# Designing a minibinder against ArcB

The starting design is a 69-residue helical minibinder that settles into no reliable position on its target, the bacterial sensor kinase ArcB.

Target sequence, possibly a single domain of ArcB: MLDKQLLEQYAELMGDDGVQDMYAAFADNIGGYLNHLQWLVKQRQEQELRNQAHKIKGACRSVGLRQLAQTMEKLERAEWQWQDVEHELAKWEAELPIHQHQIEAWLKARRIE

Starting binder: DEKEIIIKKFLKFLKKFKKFINGGGDDSDEEERKKFKKELKELRKEIKKVAGGDTVLGEILDFVDFFLD

Structure prediction before any mutation:
């Protein structure tokens, strides 16, 4: 679920253009961070994976992507097997464009006002 | 007042970052990346000074940390 309360607080302080710029920076960079995470999974590098998940978690929270952040918290902090990580990451990758669409729609709707 | 100043600095940073990425910043621009990261570290330091208890500034700090790596 999109954290609309946080996004509204950003818009009040930064203007709609500021929120758009913040999201654009996230959107432009998240692919590289995901590619790195995928590489770490293939290499079975647990501690590096947890560190990368921590960073992606922070990025997701800061643009209001709560559910995507929760998944990264699991990768960062939970006890899991690599099979679980592969499953969760595949699911996260499928969900990312859906959640990005939600924030983009939210931004578009505010611009019309 | 200090919160508003920090927000304006953050917005200036976002415009520089957006320009850098959209302007085709590539791996050969290593000096520009160092300069950008130095500026980002200074911004982080300023946000941390005023962020105590403020949810919005805390999330902006997390966003800044996202780009430090």
């Amino acid at each position: 679920m999109l954290d609309k309360q946080l996004l509204e607080q950003y818009a009040e302080l930064m203007g709609d253009d500021g929120v758009q710029d913040m999201y654009a920076a996230f959107a432009d960079n998240i692919g590289g961070y995901l590619n790195h995470l995928q590489w770490l999974v293939k290499q079975r590098q647990e501690q590096e994976l947890r560190n990368q998940a921590h960073k992606i978690k922070g990025a997701c929270r800061s643009v209001g992507l709560r559910q995507l952040a929760q998944t990264m918290e699991k990768l960062e902090r939970a006890e899991w097997q690599w099979q679980d990580v592969e499953h969760e990451l595949a699911k996260w990758e499928a969900e990312l464009p859906i959640h990005q669409h939600q924030i983009e729609a939210w931004l578009k709707a505010r611009r019309i006002e | 007042d200090e919160k508003e100043i920090i927000i304006k600095k953050f917005l200036k940073f976002l415009k520089k970052f957006k320009k850098f990425i959209n302007g085709g910043g590539d791996d050969s621009d290593e000096e520009e990346r160092k300069k950008f990261k130095k500026e980002l570290k200074e911004l982080r330091k300023e946000i941390k000074k005023v962020a105590g208890g403020d949810t919005v500034l805390g999330e902006i700090l997390d966003f800044v940390d996202f780009f430090l790596d």

All structures here are computed, and each change in binding reflects how a structure predictor rates that variant's interface, not a measurement. Mutations always refer to the binder, and residues of ArcB are marked as the target's.

## Design 1: D26S+E59R

Q: Binder D26 lies in a loop and E59 in helix 3, neither with a dependable target contact. What does replacing both acids do?

A: Predicted binding stays about the same. The binder still has no settled pose, so there are no contacts to interpret, and the starting design is kept.

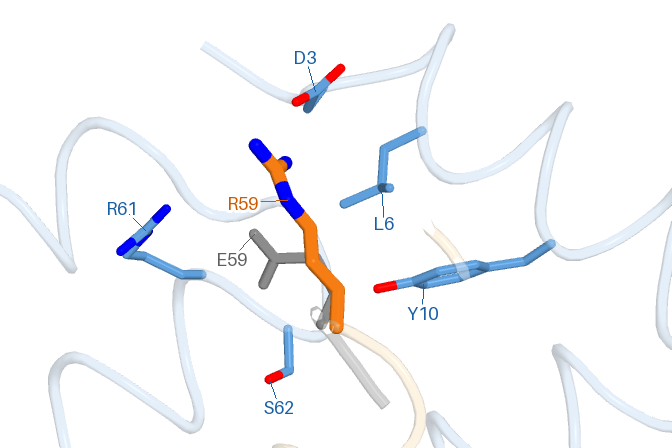
E59R with target L6, Y10, R61 and S62, showing the old side chain in gray, the new one in orange and target residues in blue. The close-ups each come from a single predicted structure, whose polar contacts are dashed; the description keeps to bonds found in a majority of the models.

## Design 2: L14D+E59M

Q: Binder L14, in helix 1, also has no established partner. What if it becomes an acid while E59 becomes hydrophobic?

A: The pair is predicted to weaken binding and is dropped. Placement remains uncertain, so contacts cannot explain why.

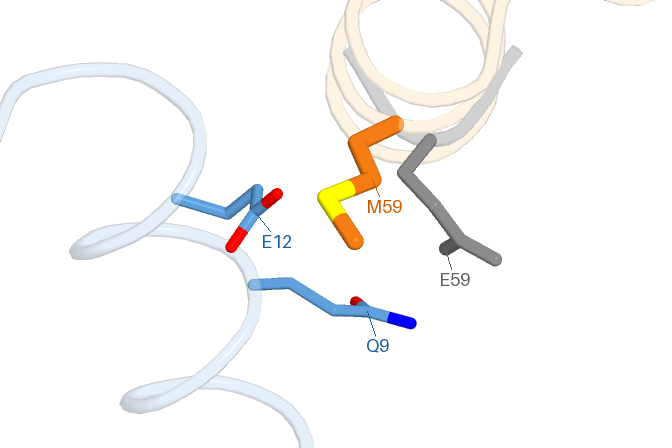
E59M with target Q9 and E12, the old binder overlaid on the new pose.

## Design 3: L14R+I21V

Q: Neither L14 nor I21 of binder helix 1 has a defined contact. How does a positive charge at 14 fare alongside a smaller side chain at 21?

A: Binding is predicted to weaken, again without a trustworthy pose, and the starting design stays. Both charges tried at 14 accompany a loss, though neither is tested alone.

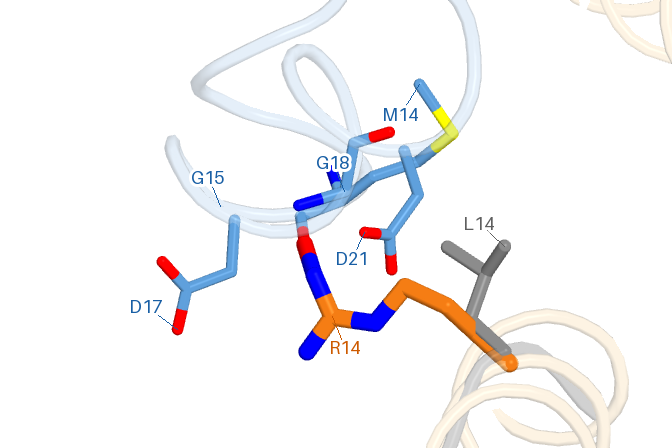
L14R with target M14, D17, G18 and D21, the old binder overlaid on the new pose.

## Design 4: K18R

Q: Binder K18, in helix 1, has no reliable partner. What comes of exchanging one positive side chain for another?

A: This single mutation is predicted to strengthen binding greatly, giving the best design so far. The binder now docks in a defined way, with R18 forming a salt bridge to target D21 and resting against target A24. Arginine's broad, flat tip offers more hydrogen-bonding options than lysine's amine, which may help fix helix 1 in place.

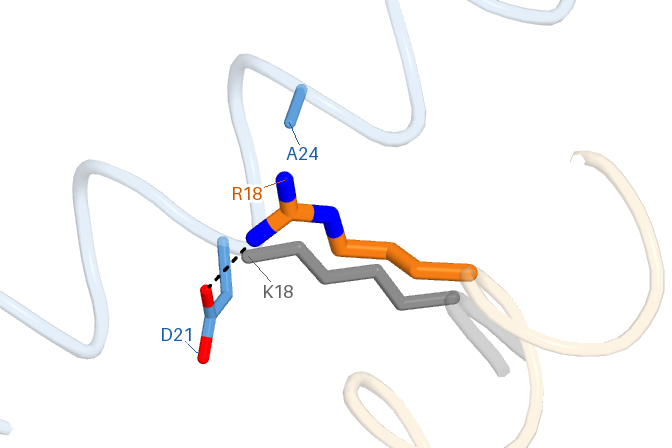
K18R with target D21 and A24.

## Design 5: F66M+F67Y

Q: In binder helix 3, F66 nestles against target N29, I30, Y33 and A59, with a backbone hydrogen bond to that tyrosine. Binder F67 touches target A25 and N29. What happens when both change?

A: Predicted binding weakens sharply, and both mutations are discarded. The defined pose is gone. A flexible methionine may fill the space less well than a ring, but the added hydroxyl at 67 could also contribute.

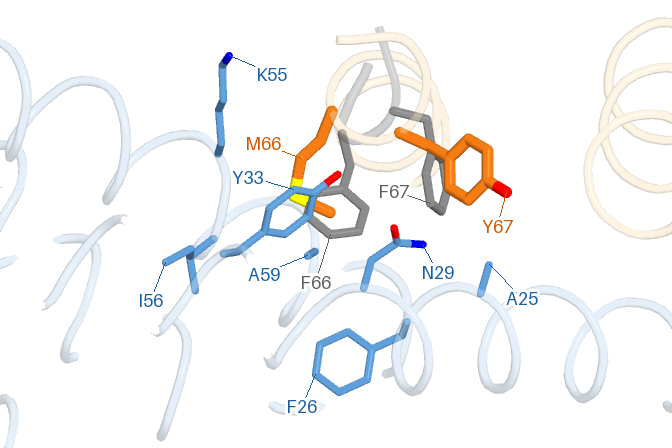
F66M+F67Y with target A25, F26, N29, Y33 and A59.

## Design 6: F66L+D69Q

Q: Binder F66 occupies the site by target Y33, while the terminal D69 lies against target K55. What do leucine and a neutral amide do here?

A: They are predicted to weaken binding greatly and are not kept. The binder again loses its footing. Leucine is hydrophobic but lacks the ring's flat face, and glutamine gives up a charge that complements lysine, so either could matter.

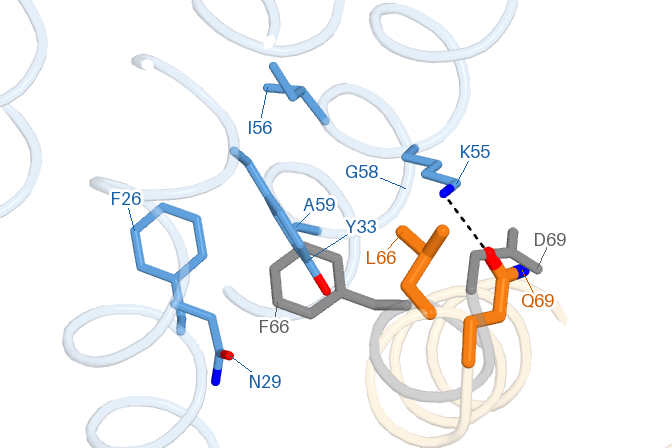
F66L+D69Q with target F26, N29, Y33, K55 and A59.

## Design 7: L14H+F63M

Q: Binder L14 touches target D21 and M22, and binder F63, in helix 3, touches target M22, S62 and V63. What follows from changing these neighbors of the same methionine?

A: A large drop in binding is predicted, so design 4 stands. No dependable pose remains. A more polar residue on one side and a lost ring on the other plausibly loosen the hydrophobic cover over target M22.

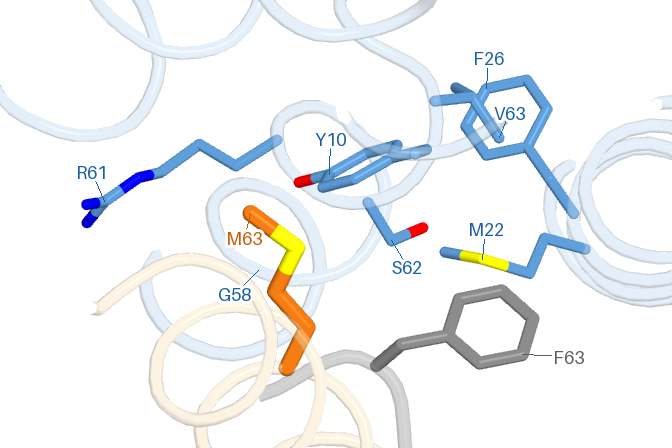
F63M with target Y10, M22, F26, S62 and V63.

## Design 8: R18K+F66V

Q: Binder R18 pairs with target D21, and binder F66 sits among target N29, I30, Y33 and A59. How do lysine and valine compare?

A: Together they are predicted to weaken binding severely and are rejected. The docking becomes uncertain. Since lysine at 18 already left the starting design unplaced, this says little about valine itself.

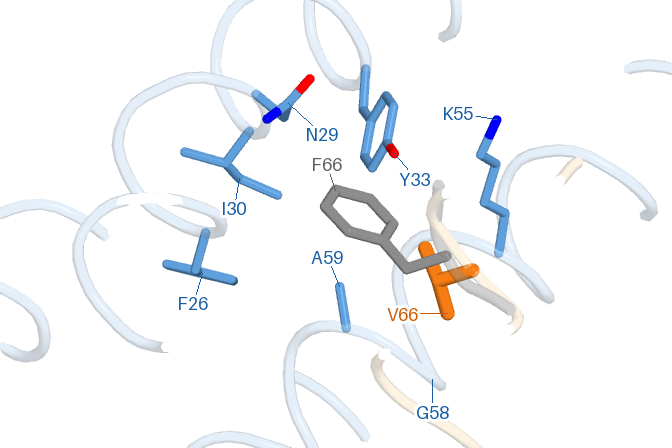
F66V with target F26, N29, I30, Y33 and A59.

## Design 9: F17Y+F67S

Q: Binder F17, in helix 1, and binder F67 both lean on target A25 and N29. What if each position carries a hydroxyl?

A: Predicted binding becomes much weaker, leaving design 4 in place. The pose dissolves. Perhaps the patch around target A25 prefers nonpolar neighbors, although the two effects cannot be separated.

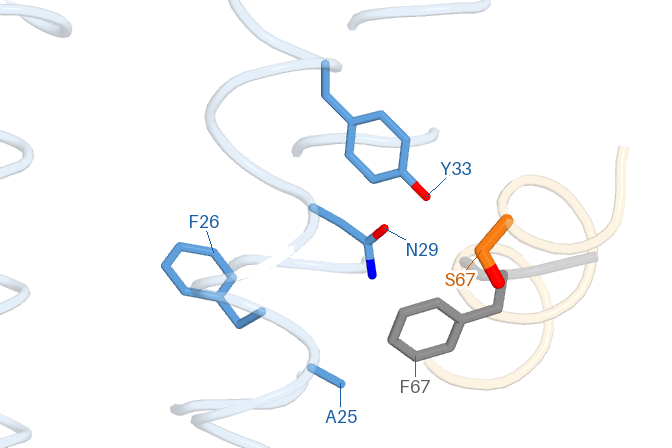
F67S with target A25, F26, N29 and Y33.

## Design 10: L14Y+I60Y+D69Q

Q: Binder L14 meets target D21 and M22, binder I60 in helix 3 meets target Y10, and binder D69 meets target K55. What do two tyrosines and a glutamine change?

A: Predicted binding is essentially unchanged, and design 4 is retained. Binder Y14 now touches target M14, and binder Y60 spans target Y10, M14 and M22. Binder I7 and F10 lose contact with target M14, so gains and losses may cancel. Binder Q69 only grazes target Y33 and K55, yet is tolerated here, making F66L the likelier cause of the loss in design 6.

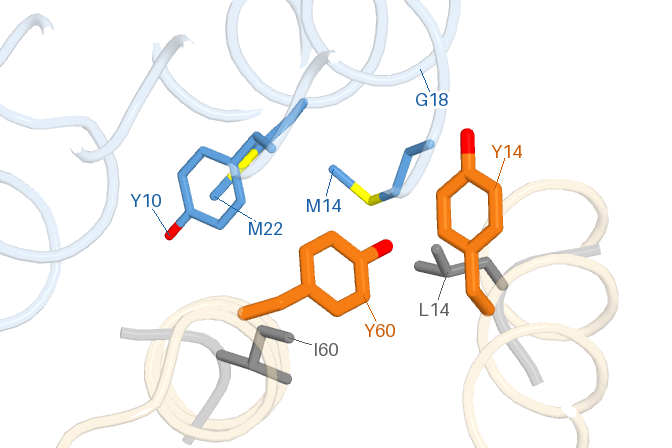
L14Y+I60Y with target Y10, M14, G18 and M22, the old binder overlaid on the new pose.

## Design 11: I7V+E59R+I60L

Q: Binder I7, in helix 1, rests on target L13 and M14. Binder E59 touches target L6, and binder I60 touches target Y10. How does this trio of mutations fare?

A: It is predicted to strengthen binding, and this becomes the best design so far. Binder V7 keeps the same partners, while binder L60 also reaches target M22. Binder R59 adds contact with target R61 and S62, despite the like charge on that arginine. Broader packing may outweigh the repulsion, but no single mutation can take the credit.

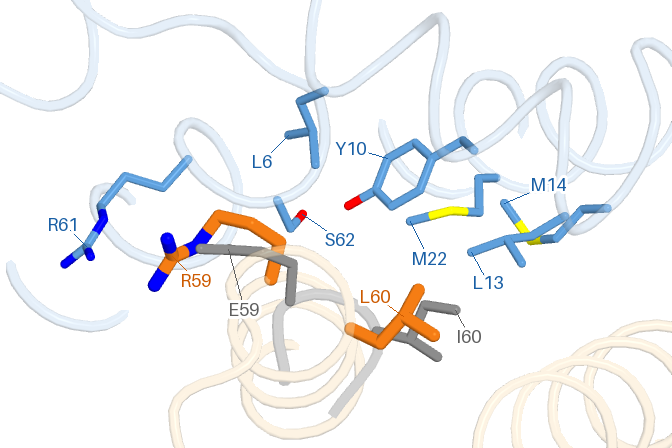
E59R+I60L with target L6, Y10, M22, R61 and S62.

## Design 12: L11Y+T55K

Q: Binder L11, in helix 1, lies over target M14 and G18, while binder T55, in helix 3, has no lasting contact. What do longer side chains do?

A: Binding is predicted to strengthen, and both mutations are carried forward. Binder Y11 keeps those contacts and hydrogen-bonds to target D21. Glycine has no side chain, which probably leaves room for the ring. Binder K55 forms a salt bridge with target D3, though it also nears the positive target R66, and binder D62 loses a salt bridge to target R61. Either new polar link could account for the gain.

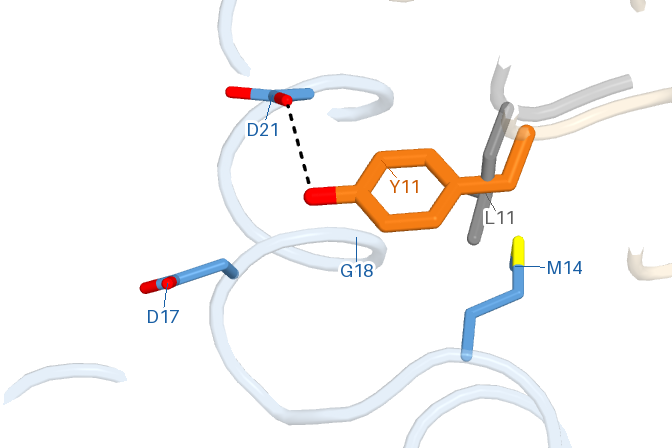
L11Y with target M14, D17, G18 and D21.

## Design 13: G58I+F67L

Q: Binder G58, in helix 3, makes no persistent contact, and binder F67 now only brushes target A25, N29 and Y33. What is the effect of enlarging one and shrinking the other?

A: The pair is predicted to strengthen binding, yielding a new best design so far. Binder I58 stays clear of the target, and binder L67 just skims target A25, so direct contacts do not explain it. Nearby, binder D62, F63 and F66 gain contact with target S62, V63 and F26, respectively. Replacing glycine may steady the helix, or the smaller leucine may let it seat better.

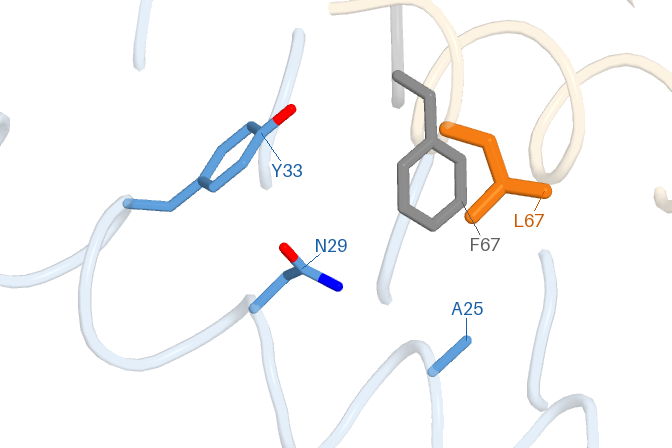
F67L with target A25, N29 and Y33.

## Design 14: V7Y+L60Y+F63L

Q: Binder V7 touches target L13 and M14, binder L60 grazes target Y10 and M22, and binder F63 covers target M22, S62 and V63. What if the aromatic rings are redistributed?

A: This is predicted to weaken binding substantially, so design 13 stays. The pose shifts, and binder Y7 has no steady partner. Binder Y60 reaches target Y10, M14 and M22, while binder L63 trades target S62 for target F26. Tyrosine at 60 is tolerated in design 10, which points toward the bulk at 7 or the missing ring at 63.

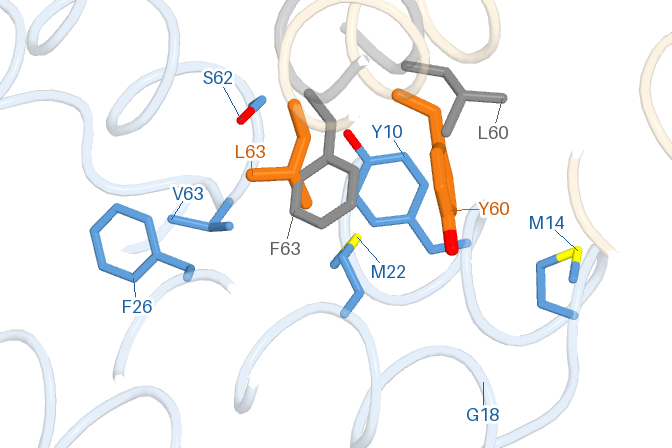
F63L+L60Y with target Y10, M14, M22, F26, S62 and V63.

## Design 15: F20L+L67M+D69N

Q: Binder F20, in helix 1, has no regular contact, and binder L67 skims target A25. Binder D69 hydrogen-bonds to target Y33 and forms a salt bridge with target K55. What happens when all three change?

A: Predicted binding holds about level, and the mutations are not adopted. Binder L20 and M67 make no steady contact. Binder N69 still touches both target residues, with a hydrogen bond replacing the salt bridge, suggesting that the charge is dispensable.

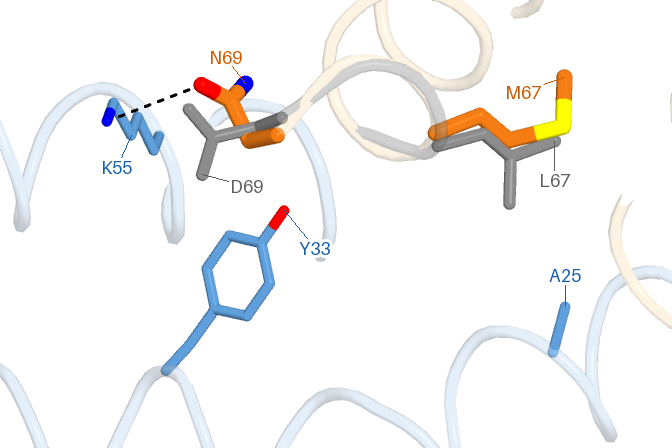
D69N+L67M with target A25, Y33 and K55.

## Design 16: L14G+V56I+D62I

Q: Binder L14 contacts target D21 and M22. In helix 3, binder V56 contacts target L6, Q9 and Y10, and binder D62 contacts target G58 and S62. What do a glycine and two isoleucines do?

A: Much weaker binding is predicted, and they are set aside. Binder G14 loses target M22 and scarcely reaches target D21. Binder I56 exchanges target L6 for target L13, while binder I62 keeps the same partners. Glycine is a plausible cause, since it removes packing and destabilizes helices, but it is not tested alone.

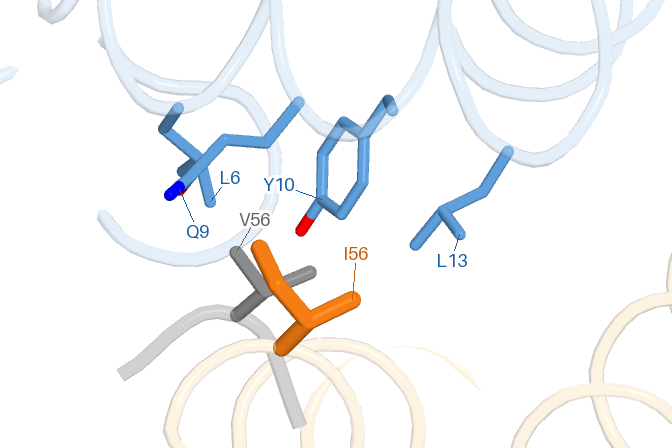
V56I with target L6, Q9, Y10 and L13.

## What this target wants

The overall best is design 13, which carries I7V+L11Y+K18R+T55K+G58I+E59R+I60L+F67L. It has a confidently modelled interface and is predicted to bind far more strongly than the starting design.

Final binder: DEKEIIVKKFYKFLKKFRKFINGGGDDSDEEERKKFKKELKELRKEIKKVAGGDKVLIRLLDFVDFLLD

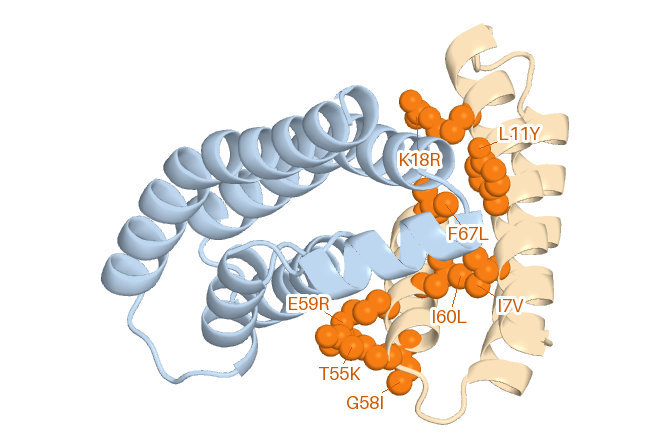
The final complex, with the target in pale blue, the binder in pale orange and side chains that differ from the start as orange spheres.

The predictions favor a binder that lays helices 1 and 3 across the target's helical face. The clearest preference is arginine over lysine at binder position 18, the only mutation tested alone. Its salt bridge moves from target D21 to target D28 in the final model, so it seems to suit this acidic stretch more than any one partner.

Along helix 1, the favored binder has compact V7, aromatic F10 and Y11, and hydrophobic L14, which together cover target L13, M14, G18 and M22. Along helix 3, it keeps F63 against target M22 and V63, and F66 among target F26, N29, Y33 and A59. Binder V56, R59 and D62 line the edge near target L6, R61 and S62. An acid or amide at binder position 69 suits target K55, and leucine or methionine is acceptable at binder position 67.

The predictions argue against losing the rings at binder positions 63 and 66, placing a charge, histidine or glycine at 14, enlarging 7 to tyrosine, or putting a hydroxyl at 17 or 67. Each of these warnings comes from combined mutations, so each remains an inference.